Side-chain replacements in a minibinder against a Mesorhizobium DUF2285 protein

The starting design was a 64-residue minibinder of three helices, modelled against a largely helical face of a DUF2285 domain-containing protein from Mesorhizobium. All structures were computer models, and effects on binding were predicted from them, not measured.

Target sequence: MDAPPPDEEMWIDSEAPDLAEVTPYDEAHFPTYAVLLFAEAKGVDWRKVARALLNIDPERQPERARRAWASHLARARWLATSGYGELRSDLLQ

Starting binder sequence: MSDEEILKLLTRAFKNGSAEILAEARRRLREVEKTTKESAKKRREIFAESLKESIKVLAKYENQ

Backbone model:
């Protein structure tokens, strides 16, 4: 079964996944993650990013927009880290 | 660069650069069998490599 999830707006939650493996959500949001990382490197205002990429109005829902932006950005950076996964599992003690 | 120009660049890169990279990443991820610890690690490596490539493509658009 390879049905895609609903629209990004429908599946953009206040927090991105926090799992140690690539999820279907991550695959559906690959472009979102790529642009989030680029926008962070350029210093784009997070409010504009949340509105444009996550479809959350930071003026109406500022706490939700901030949390969504921060969690998705953190997820994207974790996914993009060279050798990620090894630091978590292989170095336990 | 103005905020509006940055948003236009992001939109263009999203449609032009990352769409091609996404298609390739999807193909590679499907080649790797799911459900084992080793396949999960390999899929993460593919995802990370594809994200890094997308950022390089975005930077090329900015330098135009």
């Amino acid at each position: 079964m390879d049905a895609p999830p609903p629209d990004e707006e429908m599946w953009i939650d206040s927090e991105a996944p926090d799992l140690a493996e690539v999820t279907p959500y991550d695959e559906a949001h690959f472009p979102t993650y790529a642009v989030l990382l680029f926008a962070e490197a350029k210093g784009v205002d997070w409010r504009k990013v949340a509105r444009a990429l996550l479809n959350i109005d930071p003026e109406r829902q500022p706490e939700r927009a901030r949390r969504a932006w921060a969690s998705h950005l953190a997820r994207a950076r974790w996914l993009a880290t060279s050798g990620y996964g090894e630091l978590r599992s292989d170095l336990l003690q | 660069m103005s905020d509006e120009e940055i948003l236009k660049l992001l939109t263009r890169a999203f449609k032009n650069g990352s769409a091609e990279i996404l298609a390739e990443a999807r193909r590679r991820l499907r080649e790797v069998e799911k459900t084992t610890k080793e396949s999960a690690k390999k899929r993460r490596e593919i995802f990370a490599e594809s994200l890094k490539e997308s950022i390089k493509v975005l930077a090329k658009y900015e330098n135009q």

The binder's third helix supplied most of the interface. Its Phe47 and Leu51 lay against target Phe30, Tyr33 and Leu79, while its Leu58 and Glu62 reached target Phe38. The first helix ran from target Lys48 and Ala52 toward target Pro31, and the second covered target Glu27 and Phe30. Below, residues belong to the binder unless assigned to the target, and each mutant is compared with the current lead, initially the starting design.

1. The first mutant had arginine in place of Leu7, glutamate in place of Arg43 and valine in place of Glu45. Leu7 had rested on target Ala52, Arg43 had grazed target Val22 and Glu27, and Glu45 had no consistent partner. The combination was predicted to destabilize the complex and was dropped. It could not be placed reliably on the target, so no contacts were available to explain the result.

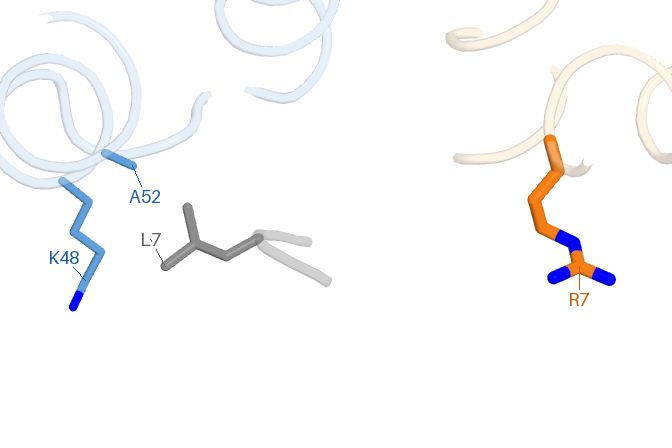
Arginine in place of Leu7, overlaid on the starting pose near target Lys48 and Ala52, with the old side chain gray, the new one orange and target residues blue. These views use one predicted model apiece and draw its polar contacts as dashes; only those that persist from model to model count as bonds in the text.

2. Lysine in place of Ala40 came with glutamine in place of Lys52. Ala40 had only brushed target Glu21, and Lys52 had done likewise with target Ala80 and Thr81. The pair was predicted to be advantageous, and this mutant became the current lead. Lys40 formed a salt bridge with target Glu21, while Gln52 hydrogen-bonded to the backbone of target Ala80 and leaned on target Leu87. Two marginal contacts had become specific ones, and either could have produced the gain.

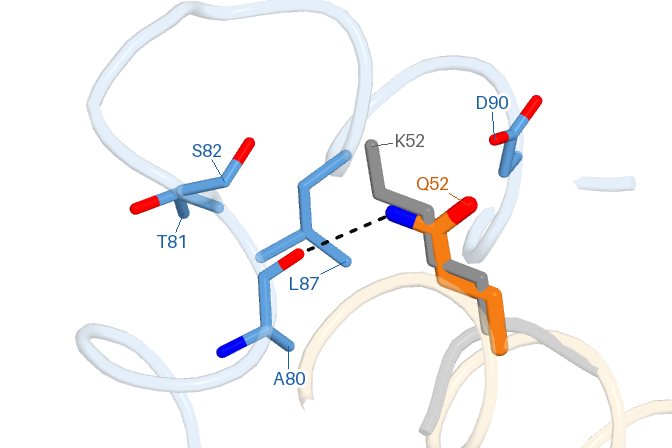
Glutamine in place of Lys52, with target Ala80, Thr81 and Leu87.

3. This mutant carried leucine in place of Thr11, valine in place of Ile55 and phenylalanine in place of Glu62. Thr11 had made no lasting contact, Ile55 had touched target Leu37 and Leu91, and Glu62 had lain on target Phe38 while pairing with target Lys42. The set was predicted to stabilize the complex and was carried forward. Leu11 now met target Pro31, Thr32, Val35 and Leu53, Val55 sat on target Ala34 and Leu37, and Phe62 lay against target Phe38 and Lys42. Added nonpolar burial probably outweighed the lost salt bridge, though no single replacement could be credited.

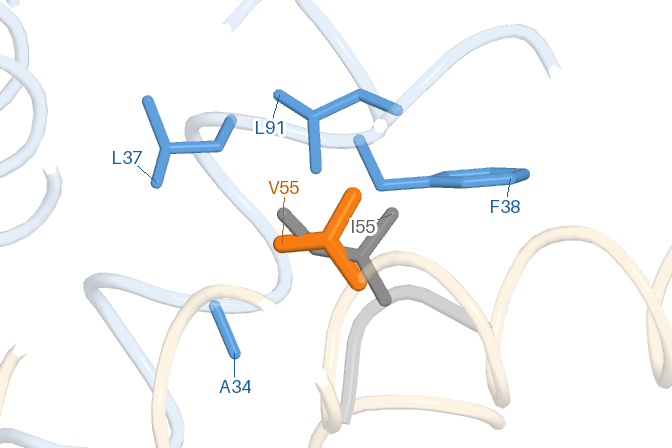
Valine in place of Ile55, among target Ala34, Leu37, Phe38 and Leu91.

4. Next came lysine in place of Gln52, leucine in place of Val55 and leucine in place of Phe62. Gln52 had bonded to the backbone of target Ala80, Val55 had met target Ala34 and Leu37, and Phe62 had covered target Phe38 and Lys42. These changes were predicted to be damaging, and the current lead stood. Lys52 found no regular partner, Leu55 touched target Leu37 and Phe38, and Leu62 kept only target Phe38. The missing hydrogen bond and reduced coverage at position 62 were both plausible costs.

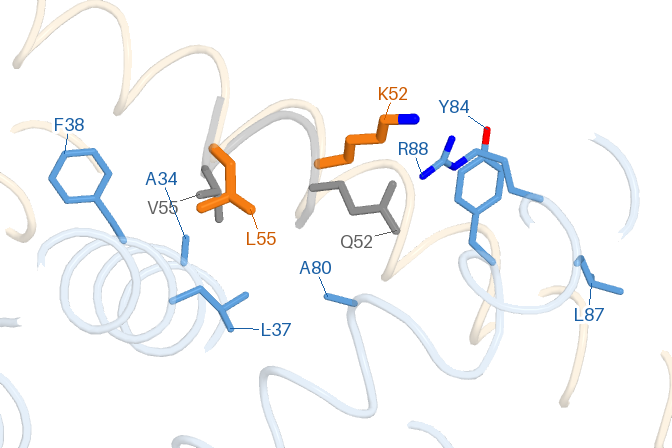
Leucine in place of Val55 and lysine in place of Gln52, near target Ala34, Leu37, Phe38 and Ala80.

5. Lysine in place of Arg43 was paired with methionine in place of Phe47. In the current lead, Arg43 formed a salt bridge with target Glu27, and Phe47 nestled among target Val22, Asp26, Glu27, Phe30, Tyr33 and Leu79. The pair was predicted to destabilize the complex and was not kept. Lys43 preserved the salt bridge, but Met47 reached only target Val22, Asp26 and Phe30. A slender, flexible chain probably filled this site less completely than the ring had.

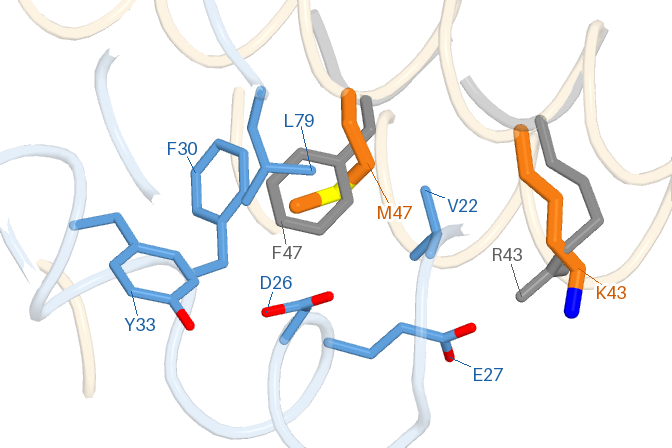
Methionine in place of Phe47 and lysine in place of Arg43, with target Val22, Glu27, Phe30 and Tyr33.

6. The replacements here were arginine in place of Phe47, alanine in place of Ser50 and tyrosine in place of Phe62. Phe47 had filled the site by target Tyr33 and Leu79, Ser50 had touched target Phe30, and Phe62 had met target Phe38 and Lys42. Together they were predicted to be damaging and were discarded. Ala50 and Tyr62 retained those neighbors. Arg47 touched target Val22 and paired with target Glu27, which lost its contacts with Arg43 and Leu29. The mutant seemed to have given up aromatic packing merely to exchange one salt bridge for another.

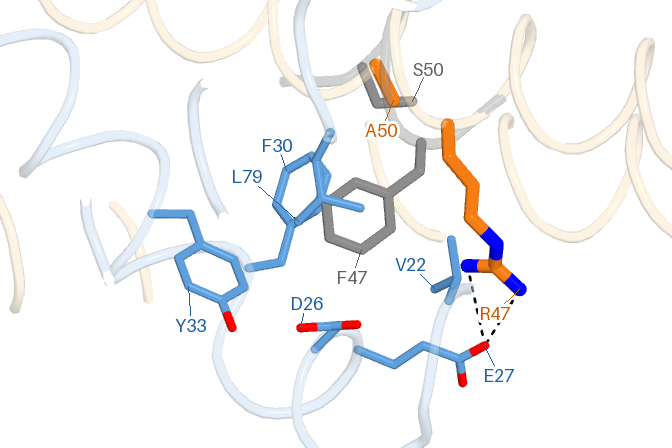
Arginine in place of Phe47 and alanine in place of Ser50, beside target Val22, Glu27 and Phe30.

7. Glutamine in place of Lys15 accompanied methionine in place of Ala25. Lys15 had paired with target Glu8 and rested on target Pro31, whereas Ala25 had no persistent contact. The changes were predicted to stabilize the complex, and both entered the current lead. Gln15 kept target Pro31 without the salt bridge, Met25 reached target Phe30, and Leu7 picked up target Phe38. The longer side chain at position 25 may have helped bury the target's ring, but its effect was not isolated.

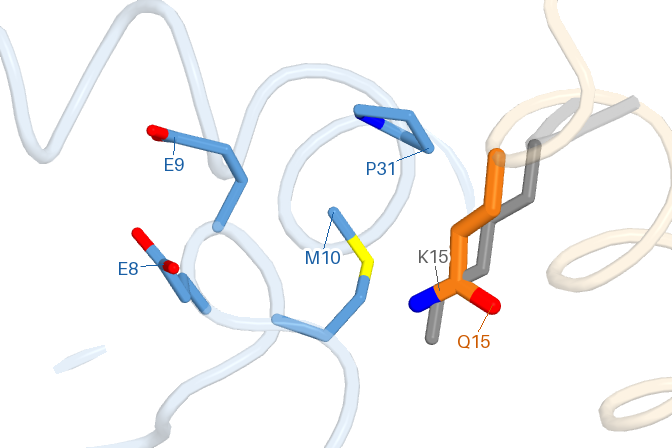
Glutamine in place of Lys15, near target Glu8 and Pro31.

8. This mutant had glutamine in place of Arg43, the partner of target Glu27, and alanine in place of Phe47, which had spanned the site between target Val22 and Leu79. It was predicted to be severely damaging and was set aside. Gln43 only skimmed target Val22, and Ala47 retained just target Phe30. Losing a charge pair while leaving a ring-sized gap probably explained the size of the penalty.

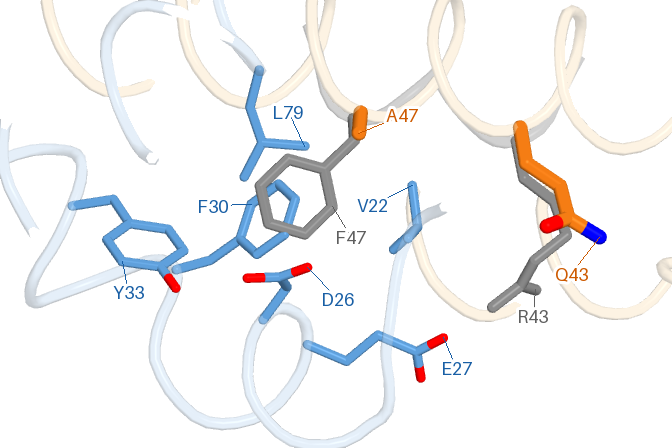
Alanine in place of Phe47 and glutamine in place of Arg43, with target Val22, Glu27, Phe30 and Leu79.

9. Arginine in place of Met25 was combined with tyrosine in place of Leu51. Both old residues had touched target Phe30, and Leu51 was further surrounded by target Tyr33, Ala34, Leu37, Leu79 and Ala80. The pair was predicted to destabilize the complex greatly, leaving the current lead unchanged. No dependable bound arrangement emerged, so any explanation was conjecture. Tyrosine may have been too bulky and polar for the leucine's pocket, or arginine ill suited to its nonpolar neighbors.

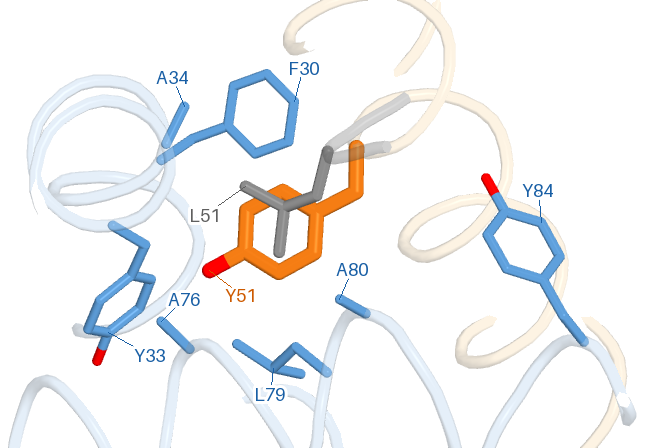
Tyrosine in place of Leu51, with target Phe30, Tyr33, Ala34 and Leu79.

10. Alanine in place of Leu51 came with glycine in place of Ala59. Leu51 had occupied the pocket just described, while Ala59 had lightly touched target Phe38, Leu91 and Leu92. The replacements were predicted to be damaging and were not retained. Ala51 reached only target Phe30 and Ala80, and Gly59 grazed target Phe38. An underfilled pocket was a likely cause, although glycine's flexibility could also have loosened the helix.

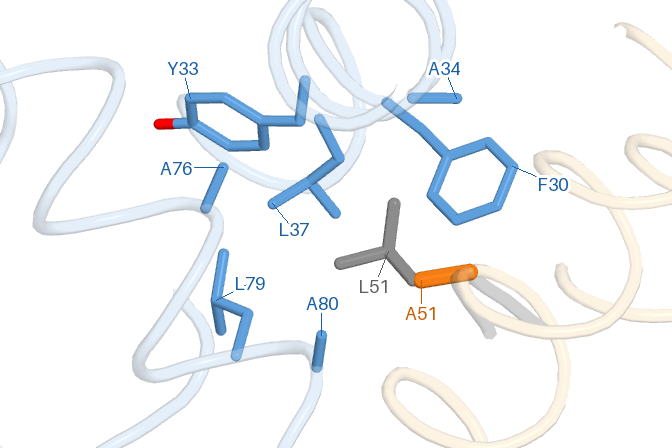
Alanine in place of Leu51, among target Phe30, Tyr33, Leu37 and Ala80.

11. Lysine in place of Arg43 returned, now with glutamine in place of Phe47. The arginine had paired with target Glu27, and the ring's neighbors had included target Phe30, Tyr33 and Leu79. This combination was predicted to destabilize the complex strongly and was dropped. Gln47 touched only target Val22, and Lys43 held no regular contact. A polar amide was apparently a poor substitute for the ring, and the salt bridge was gone as well.

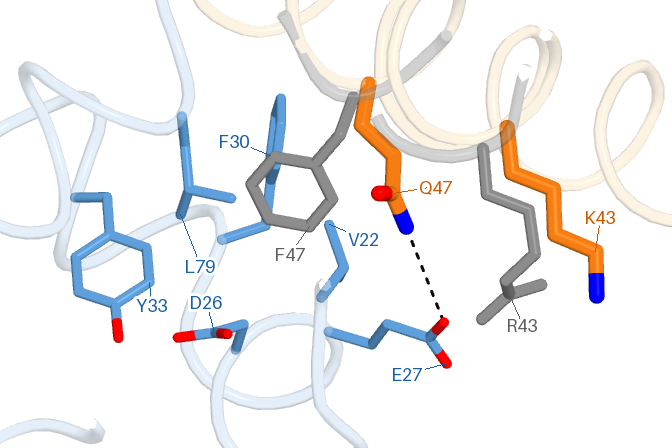
Glutamine in place of Phe47 and lysine in place of Arg43, near target Val22, Glu27, Phe30 and Tyr33.

12. The next mutant bore valine in place of Leu7, arginine in place of Lys8 and methionine in place of Arg43. Leu7 had contacted target Val35, Phe38, Ala39, Val49, Ala52 and Leu53, Lys8 had rested on target Ala52, and Arg43 had paired with target Glu27. The set was predicted to be damaging, so the current lead remained. Val7 kept only target Val49, Ala52 and Leu53, Arg8 disengaged, and uncharged Met43 could form no salt bridge. Asp3 also lost its bridge to target Lys48. Both thinner packing and lost charge pairs may have contributed.

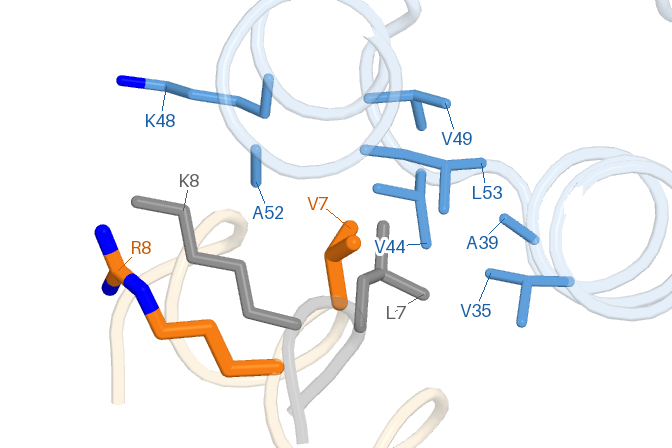
Valine in place of Leu7 and arginine in place of Lys8, with target Val35, Val49, Ala52 and Leu53.

13. Alanine in place of Arg43, the salt-bridge partner of target Glu27, was tested alone. It was predicted to destabilize the complex and was not adopted. Ala43 made only glancing contact with target Val22. Although some distant contacts also shifted, this single replacement suggested that the charge pair mattered in itself.

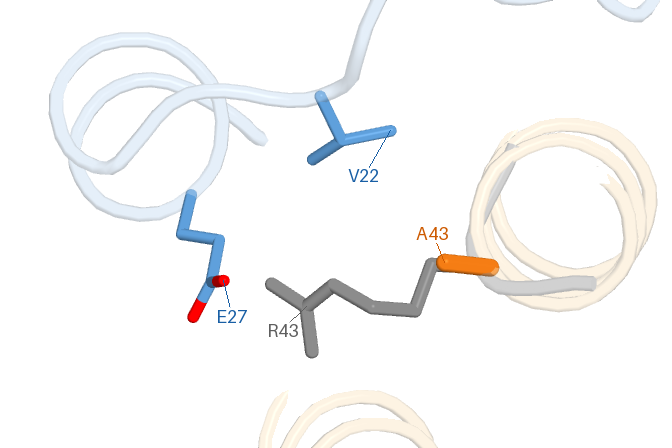
Alanine in place of Arg43, beside target Val22 and Glu27.

14. Phenylalanine in place of Leu51 was joined by glutamate in place of Phe62. Leu51 had filled the pocket extending to target Leu79, and Phe62 had lain on target Phe38 and Lys42. The pair was predicted to be highly damaging and was discarded. Phe51 kept the pocket's contacts except target Leu79, and Glu62 kept both neighbors without regaining its original salt bridge. Such modest changes did not explain so large a penalty. Crowding by the rigid ring at position 51 and reduced nonpolar surface at position 62 were possibilities.

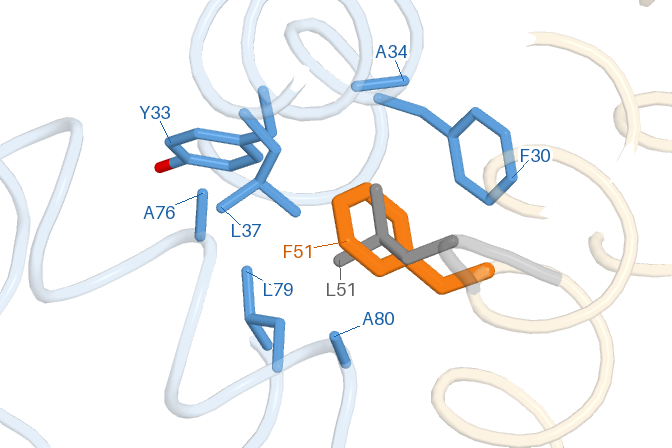
Phenylalanine in place of Leu51, with target Phe30, Tyr33, Leu37 and Leu79.

15. Lysine in place of Arg43 was then tested by itself, again changing the residue paired with target Glu27. It was predicted to be advantageous and joined the current lead. Lys43 maintained the salt bridge, Arg30 formed another with target Glu27, and Gln52 touched target Leu87, although the like-charged Glu33 also came close to target Glu27. The smaller lysine may have left room for Arg30. The result pointed to position 47 as the likely liability in mutants 5 and 11.

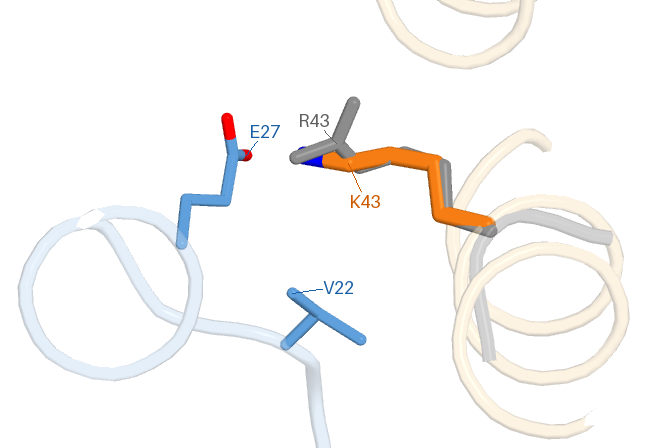
Lysine in place of Arg43, beside target Val22 and Glu27.

16. Arginine in place of Phe62 exchanged the ring that had covered target Phe38 and Lys42. The replacement was predicted to destabilize the complex and was left out. Arg62 touched only target Phe38, and Lys56 lost target Leu87. A positive charge was probably unwelcome beside the target's lysine, and the ring-to-ring packing had been sacrificed.

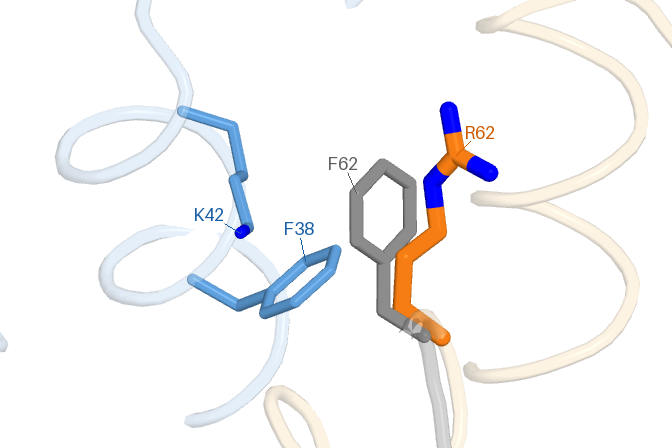
Arginine in place of Phe62, with target Phe38 and Lys42.

17. Methionine in place of Phe14 came with threonine in place of Leu22. The old residues had rested on target Pro31 and Phe30, respectively. The pair was predicted to be tolerated, with essentially no change, and the current lead was retained. Met14 touched both target residues, Thr22 stayed on target Phe30, and Arg26 gained a hydrogen bond to the backbone of target Glu27, while Ser54 lost target Phe30. Small gains and losses may have cancelled.

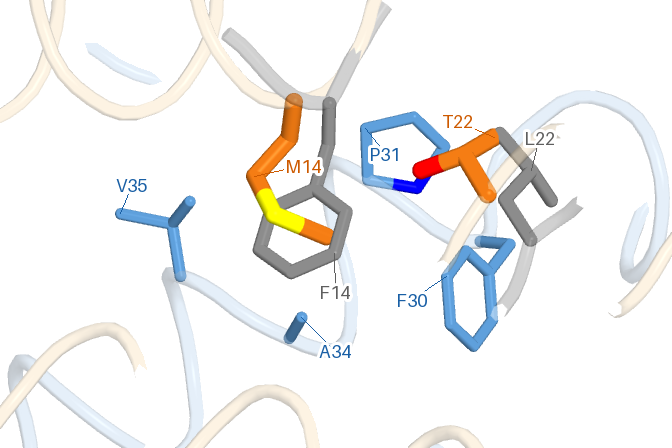
Methionine in place of Phe14 and threonine in place of Leu22, near target Phe30 and Pro31.

The best design overall was mutant 15. It differed from the start by Leu11, Gln15, Met25, Lys40, Lys43, Gln52, Val55 and Phe62, which together were predicted to stabilize the complex greatly, and its interface was modelled with confidence.

Final binder sequence: MSDEEILKLLLRAFQNGSAEILAEMRRRLREVEKTTKESKKKKREIFAESLQESVKVLAKYFNQ

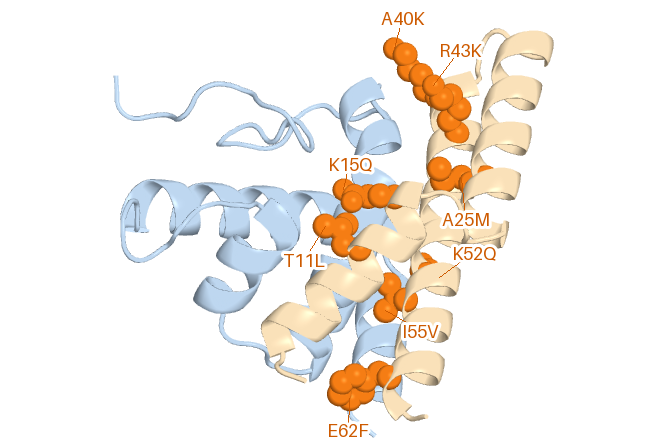
The whole final complex, with the target pale blue, the binder pale orange and side chains that differ from the start shown as orange spheres.

For this target, the predictions favored a closely fitted nonpolar center on the binder's third helix: phenylalanine at position 47 and leucine at position 51, both against target Phe30, Tyr33 and Leu79. Every mutant that altered either fared worse, though each also carried other replacements. Around that center, the favored designs had leucines at positions 7 and 11 near target Leu53, methionine at 25 on target Phe30, valine at 55 on target Leu37, and phenylalanine at 62 across target Phe38 and Lys42. Of these, only position 62 was tested alone.

At the polar rim, the predictions favored a positive residue at position 43 facing target Glu27, with lysine ahead of arginine. Lys40 opposite target Glu21 and Gln52 at the backbone of target Ala80 were favored as a pair, while positions 14 and 22 allowed some latitude. The changes to avoid, on these predictions, were removing the ring at 47, putting alanine or an aromatic residue at 51, shortening or charging Leu7, losing the positive charge at 43, and placing a charged side chain at 62.